# Minibinder variants against glycerol-3-phosphate cytidyltransferase

The target is glycerol-3-phosphate cytidyltransferase from the Microgenomates group.

Target sequence: MKNKNNKYSLYYVAKMIKKQSNNKKVVMIGGSFDLIHVGHVRILEKAKKHGNILVVCLNSDAHIKTYKPAFRPIVSEMQRAEIVNNLKSVDYTFITESTEKGLYDLEIYNTLKPDVLILIKEKDRYKSRILTAKKLMGQFPDLKVIFIEPIYTDVSTTKIIEKILASQNTN

Starting binder sequence: MTLKEMLEKAEDAMNKYLDELPSDDKEKKEKYKKRLEKVSKEGRKLADKTKPGKDKKELQQAVDNMALVLTDNSGISFDDAN

Predicted complex (target, then binder):
């Protein structure tokens, strides 16, 4: 079981943040970050600008398998966590324990108490994300939500995989 | 008004107001907010008249969704990054 590394648990990250000086603004953003690319790096840099401490809520392997093709994730959750946690903008990373709720698991907000949640304004999803944000803010009145635009629409993990597969057929 | 017509009206009103939430156009936001409030009131009246069952549950869900969209947005902001 690869979740034996307490460093990437919600509890550990929350404990480490509580040890830091008071008045640090905690910003959280979620995602899978599989086959990391410059779009991931730049969105994390932008998220960090909204606070002092950037926490990444990383989707577990089990969670990703509920909504992606069977061969995803390409990179395991422990490796994805290590990669993300070593990006210059990222202060802490934890792997979700929920298989269905992910970023919207209320236990995250009860435990970590982030000041800001960053959501990506994706045209097909932002309306449902607004509804979910309103639910969260109703239960956590001090939580603020910031929607930011996607930075690279032509770069995605899926497009990288498609390009690799297509290159095998150019002969 | 039929169930189908009410559900379509609710979806359209919610989507038009949600589309305007990121914009700076206060007049257009208020216009679509008022349209959604009116549709929400119509939905509640129809739900109250509807016999218990599947149709009433769908109407109540639509009414609940419209109420959620109408709640205060003061904690939500939209930051453009290009």
């Amino acid at each position: 079981m690869k979740n034996k590394n307490n460093k990437y648990s919600l509890y550990y990250v929350a404990k480490m943040i509580k040890k830091q000086s008071n008045n640090k603004k905690v910003v959280m953003i979620g995602g899978s970050f599989d086959l990391i690319h410059v779009g991931h790096v730049r969105i994390l840099e932008k998220a960090k600008k909204h606070g002092n401490i950037l926490v990444v809520c990383l989707n577990s392997d089990a969670h990703i398998k509920t909504y992606k093709p069977a061969f995803r994730p390409i990179v395991s959750e422990m490796q994805r966590a290590e990669i993300v946690n070593n990006l210059k903008s990222v202060d802490y990373t934890f792997i979700t324990e929920s298989t269905e709720k992910g970023l919207y698991d209320l236990e995250i907000y009860n435990t970590l108490k982030p000041d800001v949640l960053i959501l990506i304004k994706e045209k097909d999803r932002y309306k449902s994300r607004i509804l979910t944000a309103k639910k969260l803010m109703g239960q956590f009145p001090d939580l603020k939500v910031i929607f930011i635009e996607p930075i690279y629409t032509d770069v995605s993990t899926t497009k990288i995989i498609e390009k690799i597969l297509a290159s095998q057929n150019t002969n | 008004m039929t169930l189908k017509e009410m559900l379509e009206k609710a979806e359209d009103a919610m989507n038009k107001y949600l589309d305007e939430l990121p914009s700076d156009d206060k007049e257009k936001k208020e216009k679509y907010k008022k349209r959604l409030e009116k549709v929400s009131k119509e939905g509640r009246k129809l739900a109250d008249k509807t016999k218990p069952g599947k149709d009433k549950k769908e109407l109540q869900q639509a009414v609940d969704n419209m109420a959620l969209v109408l709640t205060d947005n003061s904690g939500i902001s939209f930051d453009d990054a290009n």

Nothing here is measured in a lab: structures and outcomes alike are computed predictions.

## Candidate 1: Leu18Val

Leu18, in the binder's first helix, rests against target Lys127 and Ile130. Relative to the incumbent, here the starting design, Leu18Val is predicted to bind far worse. The variant cannot be placed reliably on the target. Valine is shorter and less suited to a helix, so it may both lose reach and unsettle this segment. The mutation is dropped.

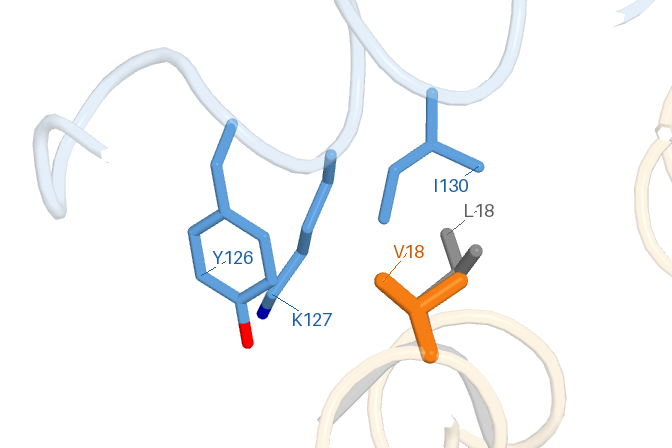
Leu18Val laid onto the earlier design's pose, with the old side chain gray, the new one orange, and target Tyr126, Lys127 and Ile130 blue. These views use one predicted model apiece and draw its polar contacts as dashes; the text counts only contacts that most of the models share.

## Candidate 2: Asn15Asp

Binder Asn15, one helical turn earlier, lies against target Lys127. Asn15Asp is expected to leave the binder holding the target far less tightly. No dependable pose emerges, and the contacts do not explain the loss, since a carboxylate near lysine would ordinarily seem favorable. Asn15 stays.

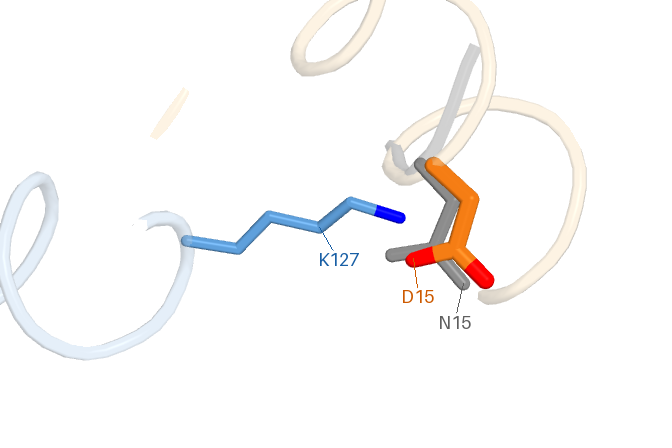
Asn15Asp laid onto the earlier pose, beside target Lys127.

## Candidate 3: Leu68Tyr/Ser77Trp

Leu68, in the binder's third helix, contacts target Leu131, Lys134 and Lys135. Ser77, in the binder's strand, pairs through its backbone with target Val145 and Phe147. The model suggests that Leu68Tyr/Ser77Trp leaves affinity far lower than before. The binder's placement becomes uncertain. Two bulky rings may crowd the interface, but their effects cannot be separated. Neither is kept.

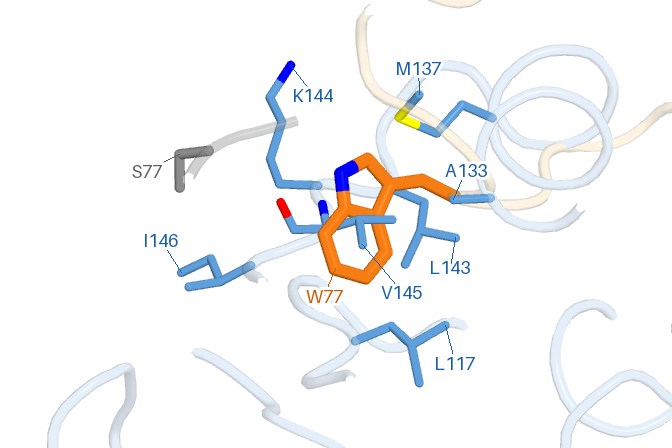
Ser77Trp laid onto the earlier pose, with target residues including Met137, Lys144, Val145 and Ile146.

## Candidate 4: Asp79Val

Asp79, in the binder's strand, touches and hydrogen-bonds to target His50, while its backbone pairs with target Phe147. Compared with the incumbent, Asp79Val is predicted to bind better.

Valine sits against target His50 and Ile146, and its backbone pairs with both Phe147 and Glu149. Elsewhere, the backbone of binder Val69 gains a hydrogen bond to target Lys134, and binder Asn15 leaves target Lys127. Valine's preference for strands and its nonpolar surface plausibly outweigh the lost side-chain hydrogen bond. This candidate becomes the incumbent.

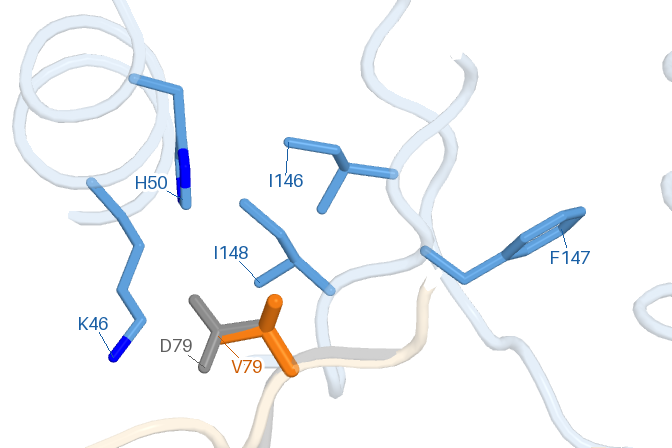
Asp79Val with target Lys46, His50, Ile146, Phe147 and Ile148.

## Candidate 5: Phe78Tyr/Asp80Pro

Phe78, also in the binder's strand, lies against target Ile130 and Phe147. In the following loop, the backbone of Asp80 hydrogen-bonds to target Lys46. Phe78Tyr/Asp80Pro is expected to leave the binder attached more tightly.

Tyr78 contacts target Lys121, Tyr126 and Phe147 and hydrogen-bonds to Tyr126, while Pro80 only grazes target Lys46 and Glu149. Binder Ile76 picks up target Ile130, and binder Asp19 loses its salt bridge to target Lys127. The gain could come from the ring's new contacts, a stiffer loop, or removal of a negative charge near target Glu149. Both mutations are carried forward.

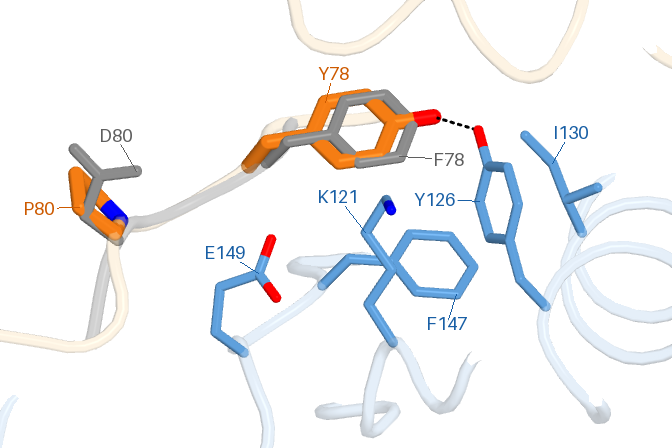
Phe78Tyr/Asp80Pro with target Lys121, Tyr126, Ile130, Phe147 and Glu149.

## Candidate 6: Leu18Lys/Tyr78Phe

Binder Leu18 touches target Lys127 and Ile130, and its backbone hydrogen-bonds to target Tyr126. Binder Tyr78 also bonds to that tyrosine, nestling among target Lys121, Tyr126 and Phe147. Modelling puts the affinity of Leu18Lys/Tyr78Phe far below the incumbent's.

There is no trustworthy pose to inspect. Given candidate 1, a likely cause is replacing leucine with a positive charge beside target Lys127, although this pair does not isolate it. The incumbent stands.

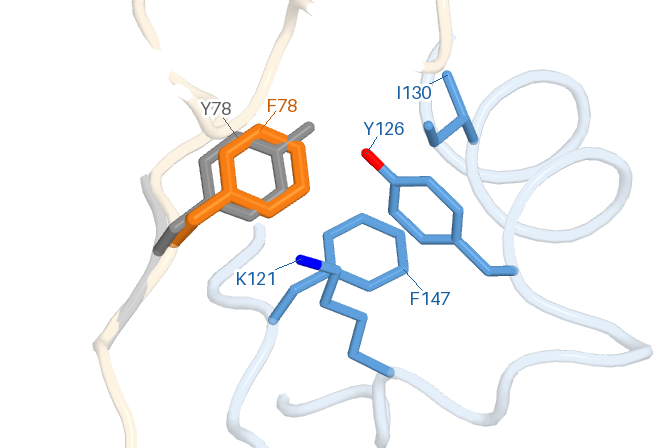
Tyr78Phe with target Lys121, Tyr126, Ile130 and Phe147.

## Candidate 7: Leu18Ala

This mutation trims binder Leu18, which leans on target Lys127 and Ile130, to a methyl side chain. Relative to the incumbent, Leu18Ala is predicted to bind far worse.

Ala18 keeps the backbone hydrogen bond and touches target Tyr126, but reaches neither of leucine's packing partners. Binder Ile76 loses target Ile130, and binder Tyr78 loses target Lys121 and its bond to Tyr126. New contacts from the binder's third helix evidently do not compensate. Leucine's nonpolar bulk seems to support the surrounding interface, and it is retained.

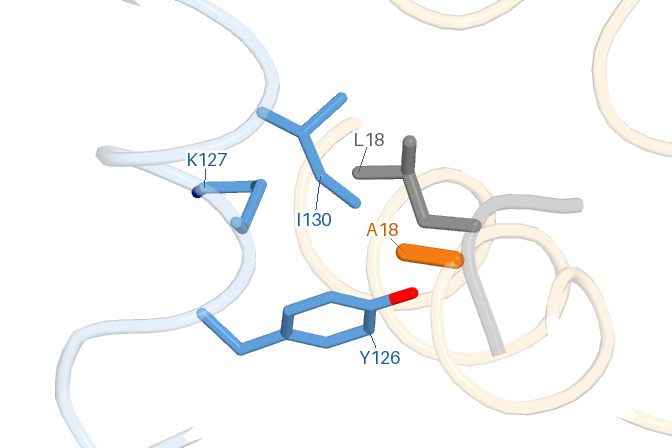
Leu18Ala with target Tyr126, Lys127 and Ile130.

## Candidate 8: Ala10Glu

Ala10, in the binder's first helix, has no consistent contact with the target. Ala10Glu is expected to leave the binder gripping more tightly.

Glu10 forms a salt bridge with target Lys127. Binder Met14, Leu18 and Asn65 gain contacts with target Lys127, Tyr126 and Leu131, respectively, while binder Val69 loses its bond to target Lys134 and binder Ile76 leaves target Ile130. The charge pair probably helps seat the first helix. This candidate is the new incumbent.

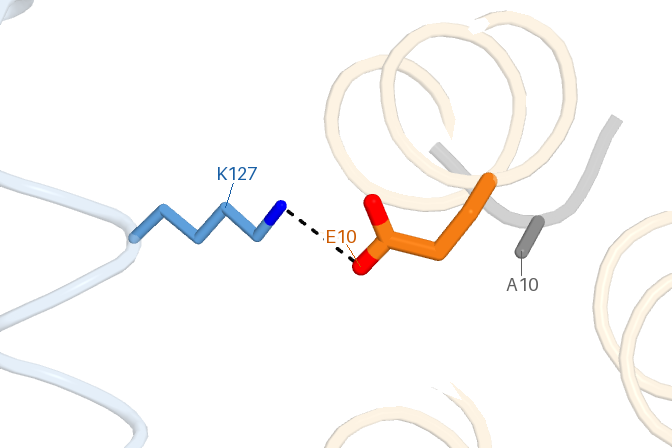
Ala10Glu with target Lys127.

## Candidate 9: Glu11Asp/Tyr78Phe

Glu11, in the binder's first helix, also forms a salt bridge with target Lys127. Binder Tyr78 contacts target Lys121 and Phe147, and both touches and hydrogen-bonds to target Tyr126. The model suggests that Glu11Asp/Tyr78Phe leaves affinity higher than before.

Asp11 preserves the salt bridge with a shorter side chain. Phe78 stays against target Tyr126 and Phe147, without the hydrogen bond or the Lys121 contact. These contacts do not explain the gain, and neither mutation can be credited alone. The hydroxyl does appear dispensable, which points further to Leu18Lys as the trouble in candidate 6. Both mutations are kept.

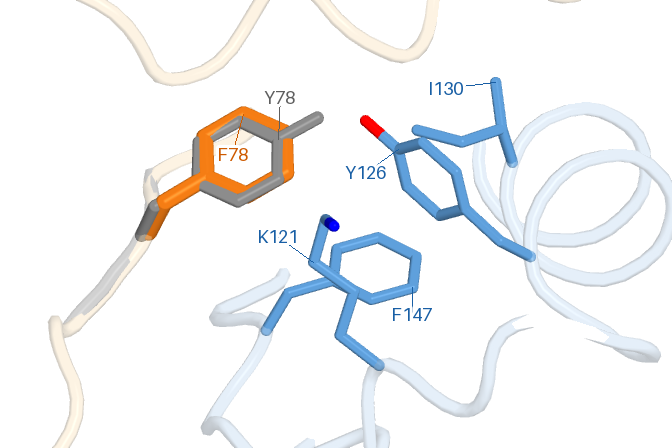
Tyr78Phe among target Lys121, Tyr126, Ile130 and Phe147.

## Candidate 10: Leu68Phe

Binder Leu68 fits against target Leu131, Lys134 and Lys135, and its backbone hydrogen-bonds to Lys134. Against the incumbent, Leu68Phe is predicted to bind worse. Phe68 keeps the same partners, but binder Ile76 loses contact with target Lys134. A rigid ring may fit the lysines' hydrocarbon stems less well than leucine does, which is also compatible with candidate 3. Leu68 remains.

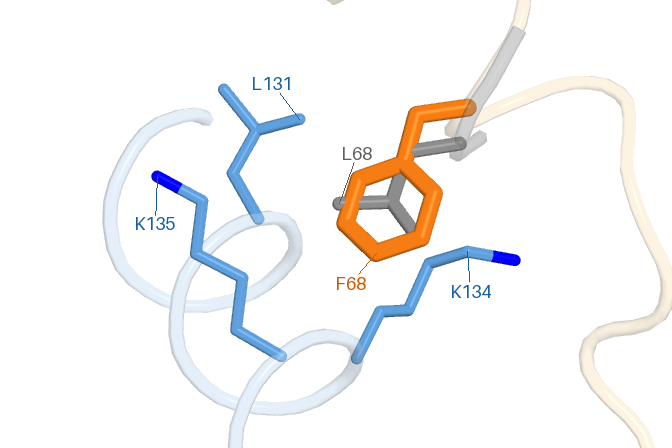
Leu68Phe with target Leu131, Lys134 and Lys135.

## Candidate 11: Ala81Tyr

Ala81, in the binder's C-terminal loop, touches target Glu149. Ala81Tyr is expected to leave the binder holding on about as tightly. Tyr81 retains that contact, and its backbone adds a hydrogen bond to target Lys46. Contacts so near the chain's end may be too mobile to contribute much. The incumbent is unchanged.

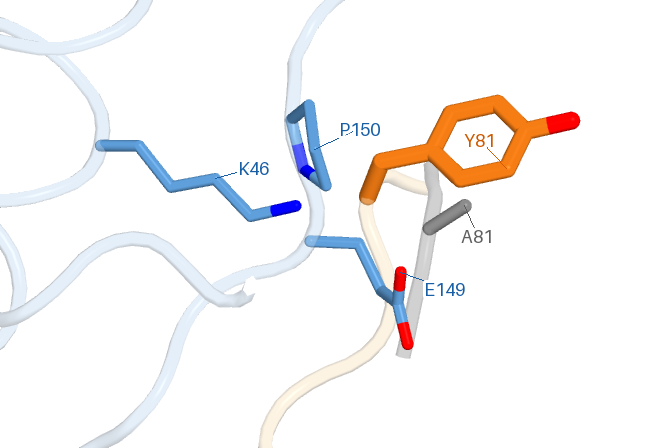
Ala81Tyr with target Lys46, Glu149 and Pro150.

## Candidate 12: Asn65Phe/Asn82His

Asn65, in the binder's third helix, rests on target Leu131, while the binder's last residue, Asn82, only brushes target Lys46. Computed affinity for Asn65Phe/Asn82His is far lower than before. Each new residue has the same contact as the old one, leaving the drop unexplained. Position 65 is the likelier source because it is more closely engaged. Neither mutation is kept.

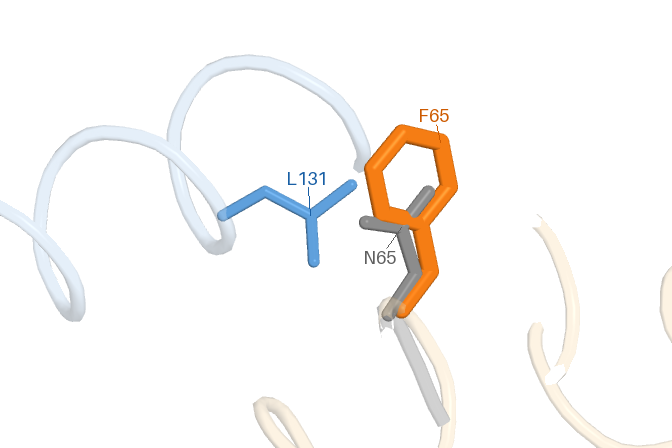
Asn65Phe with target Leu131.

## Candidate 13: Gly75Tyr

Gly75, in the loop entering the binder's strand, makes a backbone-to-backbone hydrogen bond with target Val145. Relative to the incumbent, Gly75Tyr is predicted to bind worse. Tyr75 reaches target Met137, but the backbone bond disappears. Glycine may allow a conformation that starts the strand pairing, and the new packing apparently cannot replace it. Gly75 stays.

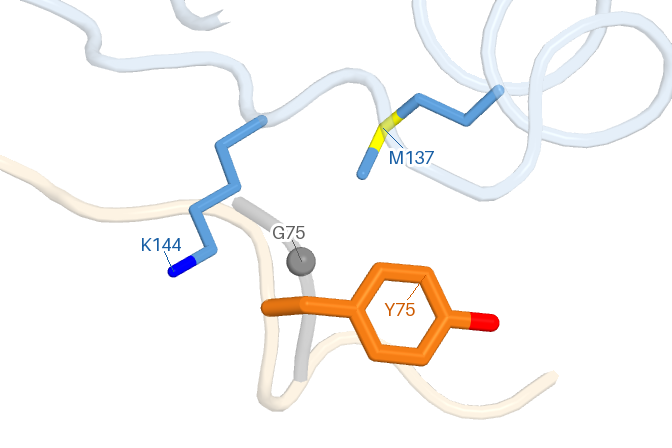
Gly75Tyr with target Met137 and Lys144.

## Candidate 14: Asn65Phe

Binder Asn65, which touches target Leu131, now changes alone. Asn65Phe is expected to leave the binder attached far less tightly. Phe65 still meets target Leu131, so the contacts again offer no explanation, though the ring may be too bulky here. This mutation is enough to account for the loss in candidate 12, and it is dropped.

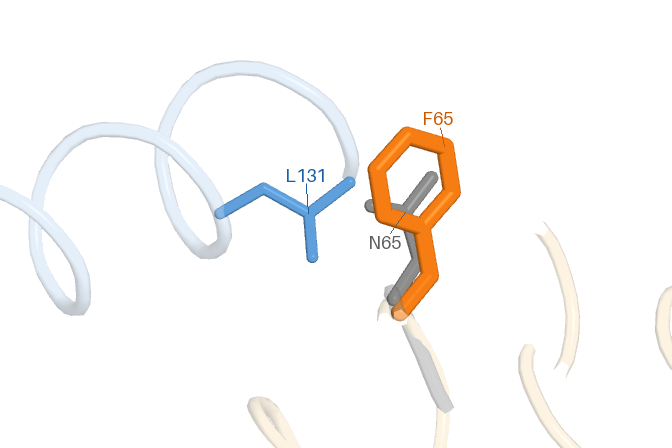
Asn65Phe beside target Leu131.

## Candidate 15: Val69Tyr/Ser77Ile

Val69, in the binder's third helix, contacts target Leu131, and binder Ser77 pairs with the backbone of target Val145 and Phe147. The model suggests that Val69Tyr/Ser77Ile leaves affinity far lower than before.

Tyr69 lies against target Ile130 and Leu131, hydrogen-bonds to the backbone of target Lys127, and bonds through its own backbone to target Lys134. Ile77 keeps the pairing and adds target Ile146. However, binder Glu10 and Met14 lose target Lys127, and binder Leu18 no longer packs against target Tyr126. The new tyrosine may displace the first helix, but neither mutation is tested alone. The incumbent stands.

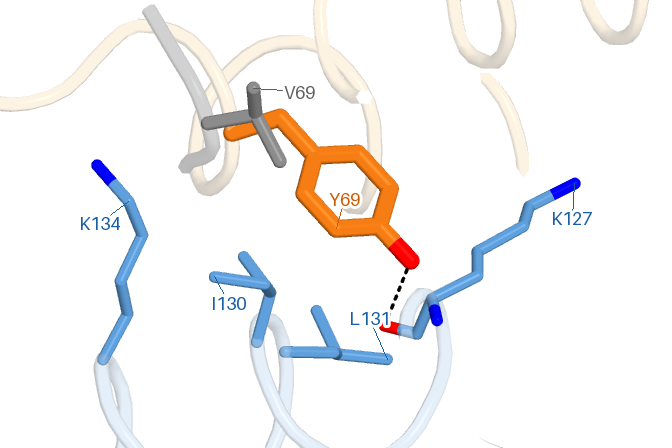
Val69Tyr with target Lys127, Ile130, Leu131 and Lys134.

## The final design

Candidate 9 is the best overall and is predicted to bind far better than the start. It carries Ala10Glu/Glu11Asp/Asp79Val/Asp80Pro, with position 78 back at phenylalanine.

Final binder sequence: MTLKEMLEKEDDAMNKYLDELPSDDKEKKEKYKKRLEKVSKEGRKLADKTKPGKDKKELQQAVDNMALVLTDNSGISFVPAN

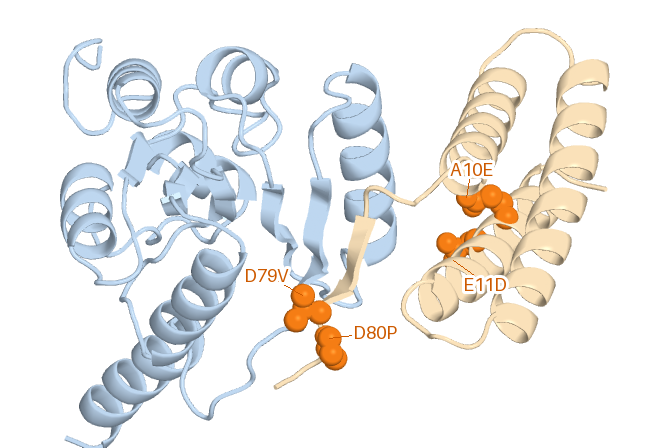
The final complex, with the target pale blue, the binder pale orange and the side chains that differ from the start as orange spheres.

## What this target wants from a binder

The predictions favor a binder strand paired with the target backbone at Val145 and Phe147. On the binder, that means glycine at 75, nonpolar Ile76, an aromatic ring at 78 and valine rather than aspartate at 79. Ser77 and Pro80 are reasonable to keep, although those positions change only in double mutants.

Against the target helix, the predictions favor binder Leu18 on target Tyr126, Lys127 and Ile130, with acidic side chains at binder positions 10 and 11 pairing with Lys127. Placement of the charge matters, since aspartate at 15 is strongly disfavored. Modestly sized binder Asn65, Leu68 and Val69 cover target Leu131, while binder loop residues 71 to 73 hydrogen-bond to target Lys134.

The predictions argue against shrinking or charging binder Leu18, and against aromatic rings at 65, 68, 75 and possibly 69. Extra local contacts are no assurance of higher predicted affinity, especially when strand pairing or the first helix's contacts are lost in exchange.